The target was a carrier domain-containing protein from Streptosporangium.

Target sequence: MTEPLAIGIAGMISTACEGRLTPEEILGSDISLSALGVTSLAVLRLIDAVEERFDVLLDLGGSAAYLDSFPLLVGHVDATLASRVVVVEIARSR

Starting binder: SDELRERARQLARVLFEMYPDITLEEAAEAIKEHLPGLSDEEVMEILEEVIEELREERRRRRRQ

Modelled complex:
């Protein structure tokens, strides 16, 4: 279930960049976000936007390389959401 | 707050990793814009601490 998520995150990146990159440019590219011109401030905006929209905490304690890779970022968010759903199901079953 | 300062440290490391040519002034501007609850002095202190942490990490790698 990653295509709607990927589209949503691409939109957030575009918004964080104030529209300097379109969601289509982000979805169609296979180079890093920094190489596409995503600025330092835009990355910080993106981190907050993702955490707020999906009610998740991104892992910033280890390597941040995944934040520079659109597919790895999407995968990280997807995995984090899957973990949250499992926790809720366990709590409800008790 | 300790949580805000820790957030700023984590974000600073992200910036230095993703943007190896970023200047101290650019990093400070981005963090201050993003986390307005931190004073100019707090942001600069955090950036200097992160820079020192990165120097120590480089020194450890050279010993290995």
């Amino acid at each position: 279930m990653t295509e709607p998520l990927a589209i949503g995150i691409a939109g957030m990146i575009s918004t964080a960049c104030e529209g300097r990159l379109t969601p289509e440019e982000i979805l169609g590219s296979d180079i890093s976000l920094s190489a596409l011109g995503v600025t330092s401030l835009a990355v910080l905006r993106l981190i907050d936007a993702v955490e707020e929209r999906f009610d998740v905490l991104l892992d910033l304690g280890g390597s941040a390389a995944y934040l520079d890779s659109f597919p790895l970022l999407v995968g990280h968010v997807d995995a984090t959401l899957a973990s949250r759903v499992v926790v809720v199901e366990i709590a409800r079953s008790r | 707050s300790d949580e805000l300062r820790e957030r700023a440290r984590q974000l600073a490391r992200v910036l230095f990793e993703m943007y190896p040519d970023i200047t101290l002034e650019e990093a400070a501007e981005a963090i201050k814009e993003h986390l307005p609850g931190l004073s100019d002095e707090e942001v600069m202190e955090i950036l200097e601490e992160v820079i020192e942490e990165l120097r120590e990490e480089r020194r450890r790698r050279r010993r290995q």

All structures were computed, and every change in binding reflects a model's prediction for the interface rather than a measurement.

## Candidate 1

Think of L11F, Y19F and A30S as a predicted upgrade to binding. On the binder's first helix, F11 reached beyond target L44 to I47 and L60, while S30, on the second, added a hydrogen bond to target S40. Loop residue F19 gave up tyrosine's hydrogen bonds to the target backbone but still lay against S34, V38, T39, S40 and V43. Broader hydrophobic packing may have helped, though no replacement was tested alone. All three were carried forward.

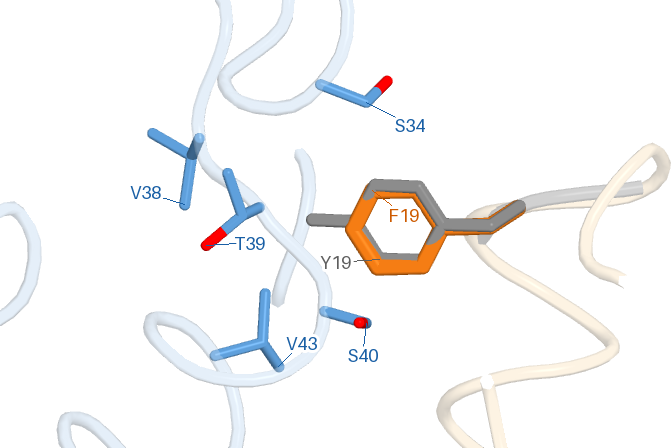
Y19F beside target S34, V38, T39, S40 and V43, with the old side chain gray, the new one orange and target residues blue. Dashes in these pictures mark polar contacts in a single prediction; the text goes by what most predictions agree on, which may be fewer bonds.

## Candidate 2

The R7I and L15T variant was dropped, being predicted to bind far worse than the best design so far. Binder R7 had formed salt bridges with target D48 and E51, and binder L15 had touched target S40 and L44. The variant could not be placed reliably, plausibly because it lost both charge pairing and hydrophobic surface.

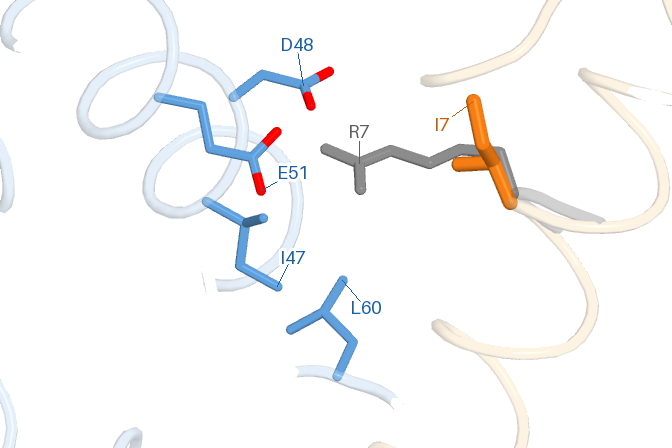
R7I overlaid on the earlier pose, near target I47, D48, E51 and L60.

## Candidate 3

With L15F, F19T and H34F in place, predicted binding was far weaker than for the best design so far. Binder H34, on the second helix, had hydrogen-bonded to target D48 and the L44 backbone, which a phenylalanine side chain cannot do. Threonine also removed the binder's loop ring. Either loss might have mattered, but no dependable complex emerged.

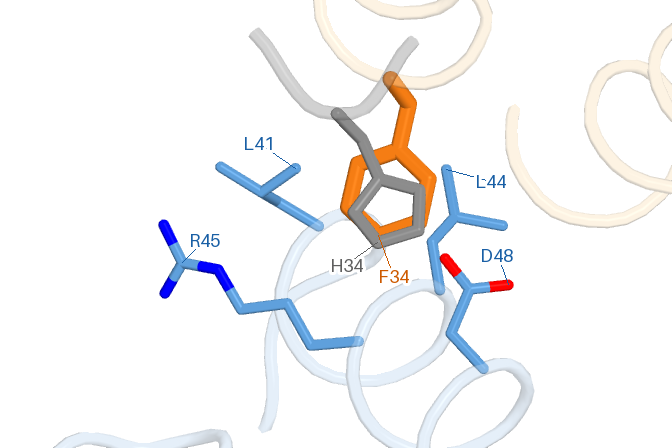
H34F with target L41, L44, R45 and D48.

## Candidate 4

Had F19H, E33V and H34L gone ahead, the best design so far would have remained much the better predicted binder. Of the loop's target partners, the more polar H19 kept only S40. Binder V33 still met target L41, but L34 lost histidine's hydrogen bonds. Both the loop and the second helix appeared less well anchored.

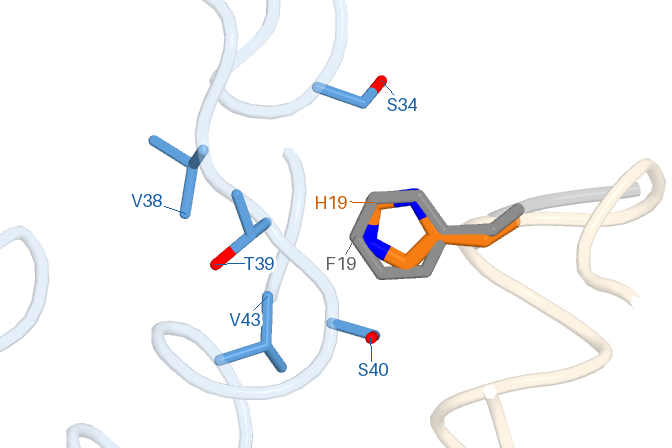
F19H with target S34, V38, T39, S40 and V43.

## Candidate 5

In summary, R7K, Q10L and E17I were a large predicted setback. On the binder's first helix, lysine kept the charge suited to target D48 and E51 but changed its geometry. Leucine replaced a glutamine beside target L60, and isoleucine could not reproduce E17's hydrogen bond to the target A64 backbone. With the placement uncertain, the cause stayed unresolved.

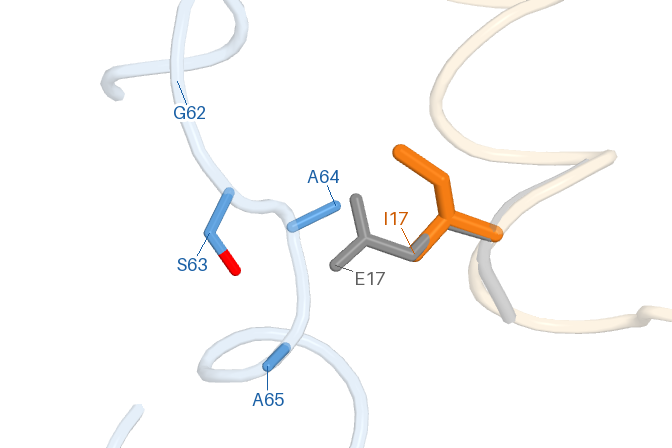
E17I overlaid on the earlier pose, near target G62, S63, A64 and A65.

## Candidate 6

Think of R7Y, F11H and H34W as a steep downgrade to modelled binding. The binder sat differently, and none of the new side chains held a consistent target contact. Disturbing its salt bridges, hydrophobic packing and hydrogen bonds together probably left little to hold it around target L44 and D48.

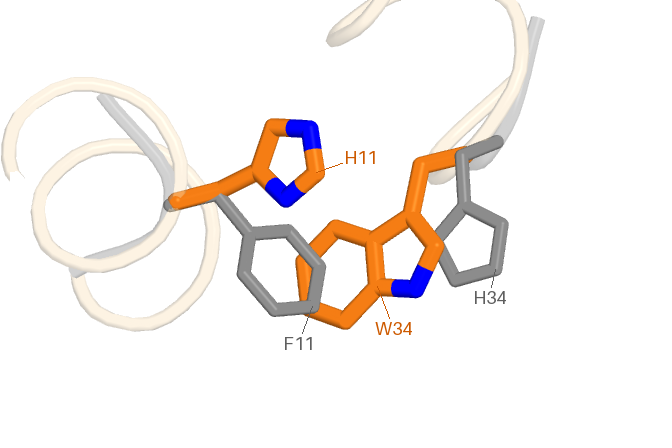
H34W and F11H, with the old binder overlaid on the new pose and no target residue near enough to draw.

## Candidate 7

The R7M and L15F variant was discarded, with far worse predicted binding. Methionine offered length but no charge for target D48 and E51, and phenylalanine may have crowded target S40 and L44. No trustworthy arrangement was available to check either idea.

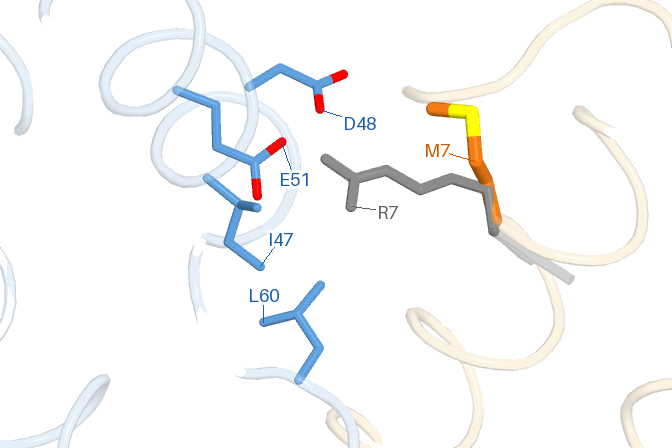
R7M overlaid on the earlier pose, near target I47, D48, E51 and L60.

## Candidate 8

With V14I and E33Y in place, computed binding was weaker than for the best design so far. Binder I14 kept target I47, A64 and L67 and added L60, but binder F11 lost L60, suggesting that the extra bulk merely redistributed the packing. Binder Y33, like glutamate before it, rested on target L41.

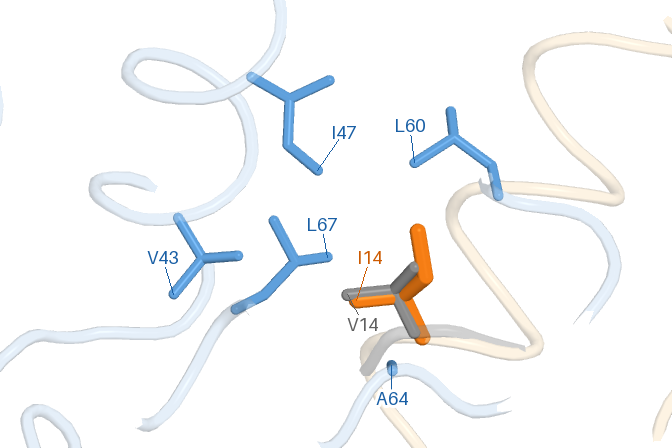
V14I with target V43, I47, L60, A64 and L67.

## Candidate 9

Had M18Y, S30Q and H34I been adopted, the best design so far would have been expected to bind far better than its successor. Binder Y18 lost target V43, and I34 lost histidine's hydrogen bonds. Binder V14 and E17 also let go of target A64, and F19 of target S34. A new hydrogen bond from binder Q30 to the target L41 backbone apparently could not compensate.

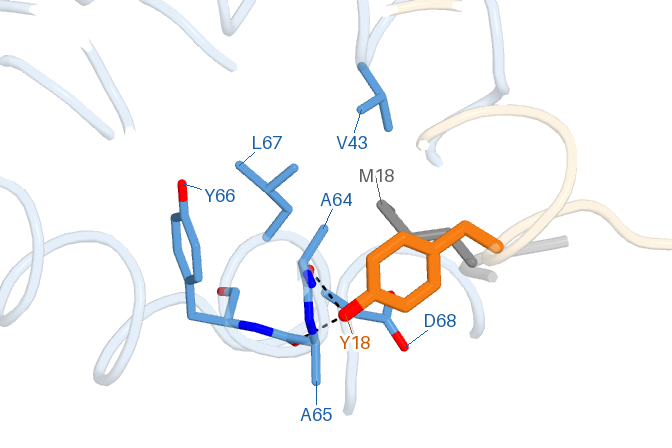
M18Y with target V43, A64, A65, Y66, L67 and D68.

## Candidate 10

Taken together, L15F, I22V and H34N were a major predicted setback. Binder loop residue I22 had only grazed target S40, whereas L15 and H34 had both sat against target L44. Crowding by phenylalanine or asparagine's shorter reach might have been responsible, but the modelled complex was too uncertain to tell.

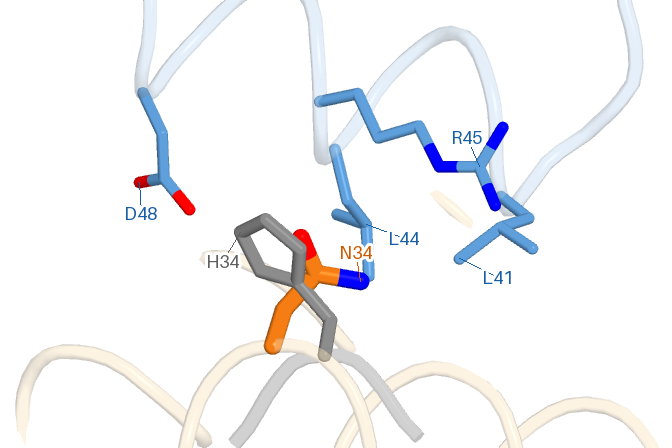
H34N with target L41, L44, R45 and D48.

## Candidate 11

Think of R7E, I22L and E33D as a severe downgrade to predicted binding. No convincing placement emerged. Binder E7 would have faced target D48 and E51 with a like charge, making repulsion a plausible cause, although the milder replacements near target S40 and L41 could also have contributed.

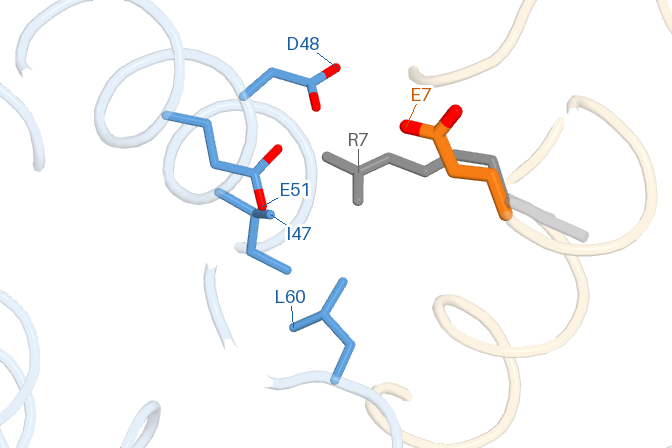
R7E overlaid on the earlier pose, near target I47, D48, E51 and L60.

## Candidate 12

The E17Q and M18V variant was a keeper, predicted to bind better, and became the best design so far. Binder Q17 kept the hydrogen bond to the target A64 backbone, added another to the G62 backbone and settled against A64. The smaller V18 retained only target D68. Binder R13 now bonded to the target G61 backbone and V14 reached target L60, although F11 lost L60 and H34 lost its packing against target D48. A closer fit between the first helix and this target loop may have outweighed those losses.

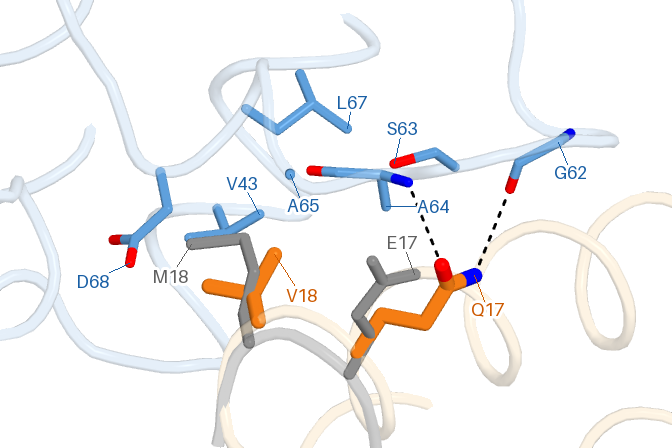
M18V and E17Q with target V43, G62, S63, A64, A65, L67 and D68.

## Candidate 13

With F16L, V43I and I51D in the binder, predicted binding was stronger than for the best design so far, and all three were kept. Position 16 lay on the first helix and the others on the third, and none consistently touched the target before or after. Binder R13 gained packing against target G61, and H34 regained it against target D48. The effect was presumably indirect, since the contacts did not show how it arose.

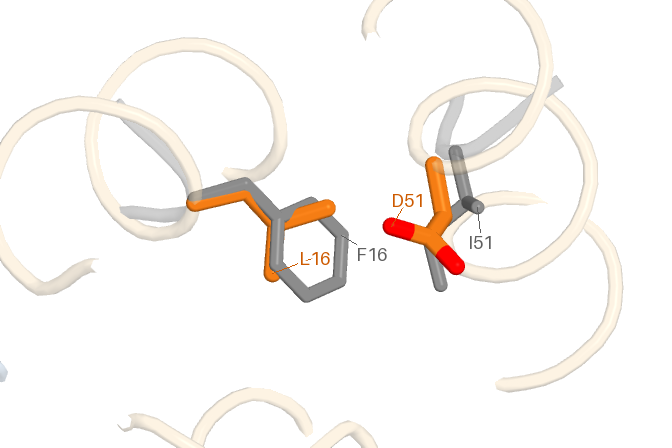
F16L and I51D, with no target residue near enough to draw.

## Candidate 14

Had Q10Y, I31M and E33F gone ahead, the best design so far would have stayed the better modelled binder. Binder Y10 added target I47 and a hydrogen bond to the L58 backbone, while M31 still only brushed target L44 and F33 stayed on target L41. However, binder R13 lost its hold on target G61 and G62, perhaps costing more than tyrosine supplied.

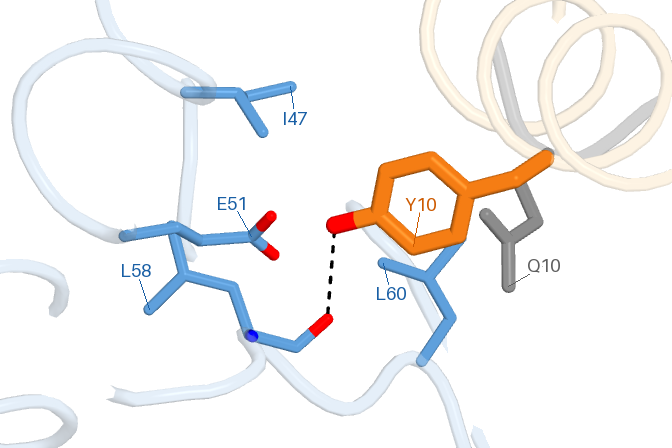
Q10Y with target I47, E51, L58 and L60.

## Candidate 15

In short, F11W, F19W and E33A were a large setback for computed binding. Binder W11 traded the target's hydrophobic I47 for charged D48, W19 lost target V38, and V14 lost target L60. Binder A33 still reached target L41. The larger rings probably fitted these surfaces less well than phenylalanine.

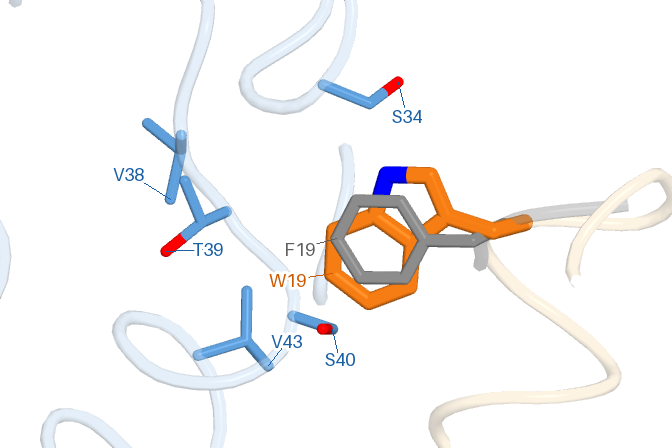
F19W with target S34, V38, T39, S40 and V43.

## Candidate 16

Think of Q10M, R13I and F19M as a sharp downgrade to expected binding. Binder M10 stayed on target L60, but I13 could not supply arginine's hydrogen bonds to the target G61 and G62 backbone. Binder M19 left the ring's patch and merely skimmed target L44. Losing both footholds probably explained the decline.

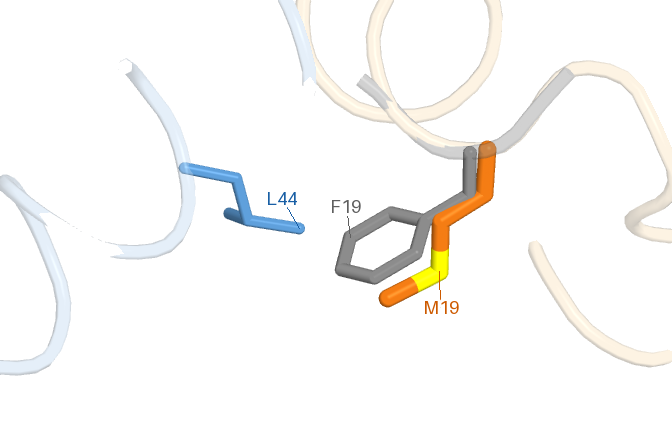
F19M near target L44, with the old binder overlaid on the new pose.

## Candidate 17

The Q10L, L15V and Q17E variant was set aside as a weaker predicted binder. Binder L10 and V15 kept their target partners, and F11 regained target L60. Yet binder E17 lost target G62 and S63, and R13 lost target G61 and G62, again suggesting that hydrogen bonds to this loop mattered.

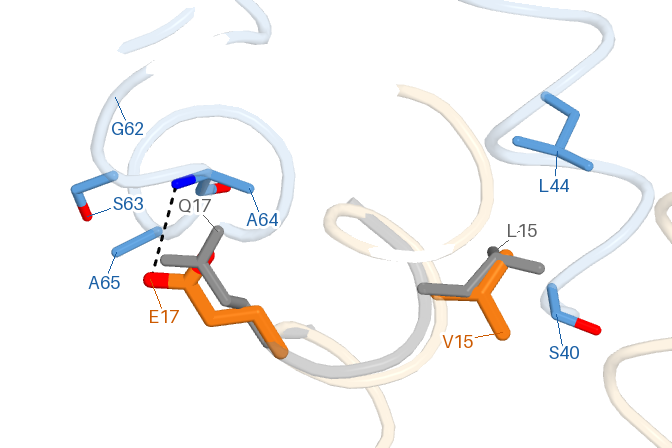
Q17E and L15V with target S40, L44, G62, S63, A64 and A65.

## Candidate 18

With Q10A, R13Q and V14I in place, modelled binding was weaker than for the best design so far. Binder A10 and I14 kept the same target partners, but Q13 only grazed target L60 and G61. Glutamine may have been too short to make arginine's bonds to the target backbone.

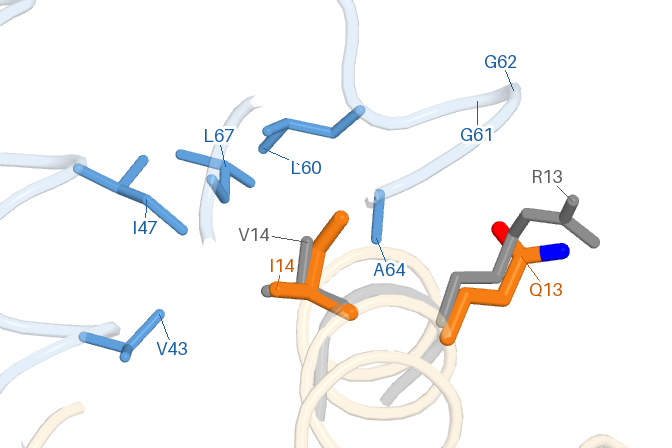
V14I and R13Q with target V43, I47, L60, G61, G62, A64 and L67.

## Candidate 19

Had R7T, F19S and S30R been adopted, the best design so far would have remained far ahead in predicted binding. The binder lost the charge facing target D48 and E51 and the loop's aromatic ring, while a bulky arginine replaced the serine bonded to target S40. Without a reliable complex, these effects could not be separated.

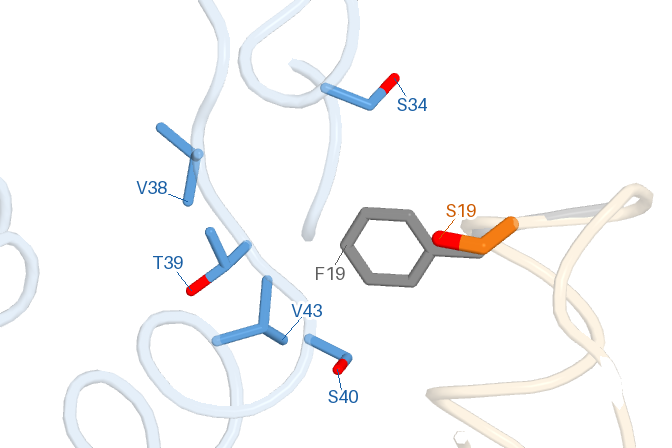
F19S overlaid on the earlier pose, near target S34, V38, T39, S40 and V43.

## The final design

Candidate 13 was best overall, carrying L11F, F16L, E17Q, M18V, Y19F, A30S, V43I and I51D. Its interface was modelled with confidence, and it was predicted to bind far better than the starting design.

Final sequence: SDELRERARQFARVLLQVFPDITLEEAAESIKEHLPGLSDEEIMEILEEVDEELREERRRRRRQ

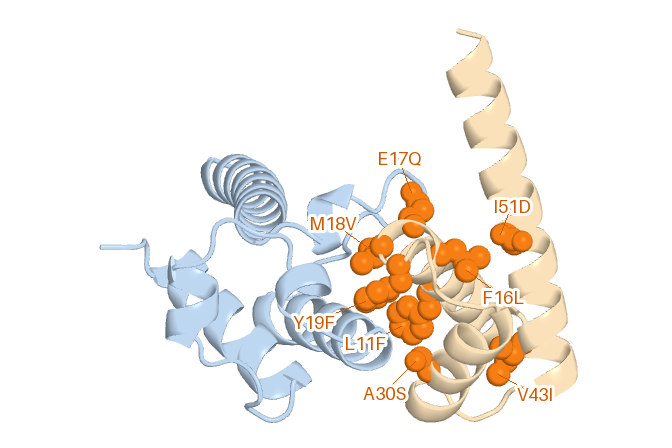
The final complex, with the target pale blue, the binder pale orange and side chains that differ from the start as orange spheres.

## What the predictions favored

The predictions favored a hydrophobic center of moderate bulk, with binder F11, V14 and L15 covering the target surface around L44, I47, L60 and L67, and binder F19 lying against target S34, V38, T39, S40 and V43. Polar anchors surrounded it. Binder R7 paired with target D48 and E51, H34 hydrogen-bonded to target D48 and the L44 backbone, and the small S30 to target S40. The binder's long hydrogen-bond donors, R13 and Q17, reached the backbone of the target's G61 to A64 loop.

Every candidate that replaced binder R7, F19 or H34 was predicted to bind far worse, although these replacements always came with others. The predictions also argued against tryptophan in place of the interface phenylalanines, extra bulk at binder positions 14 and 15, and added packing that cost hydrogen bonds to the target's loop.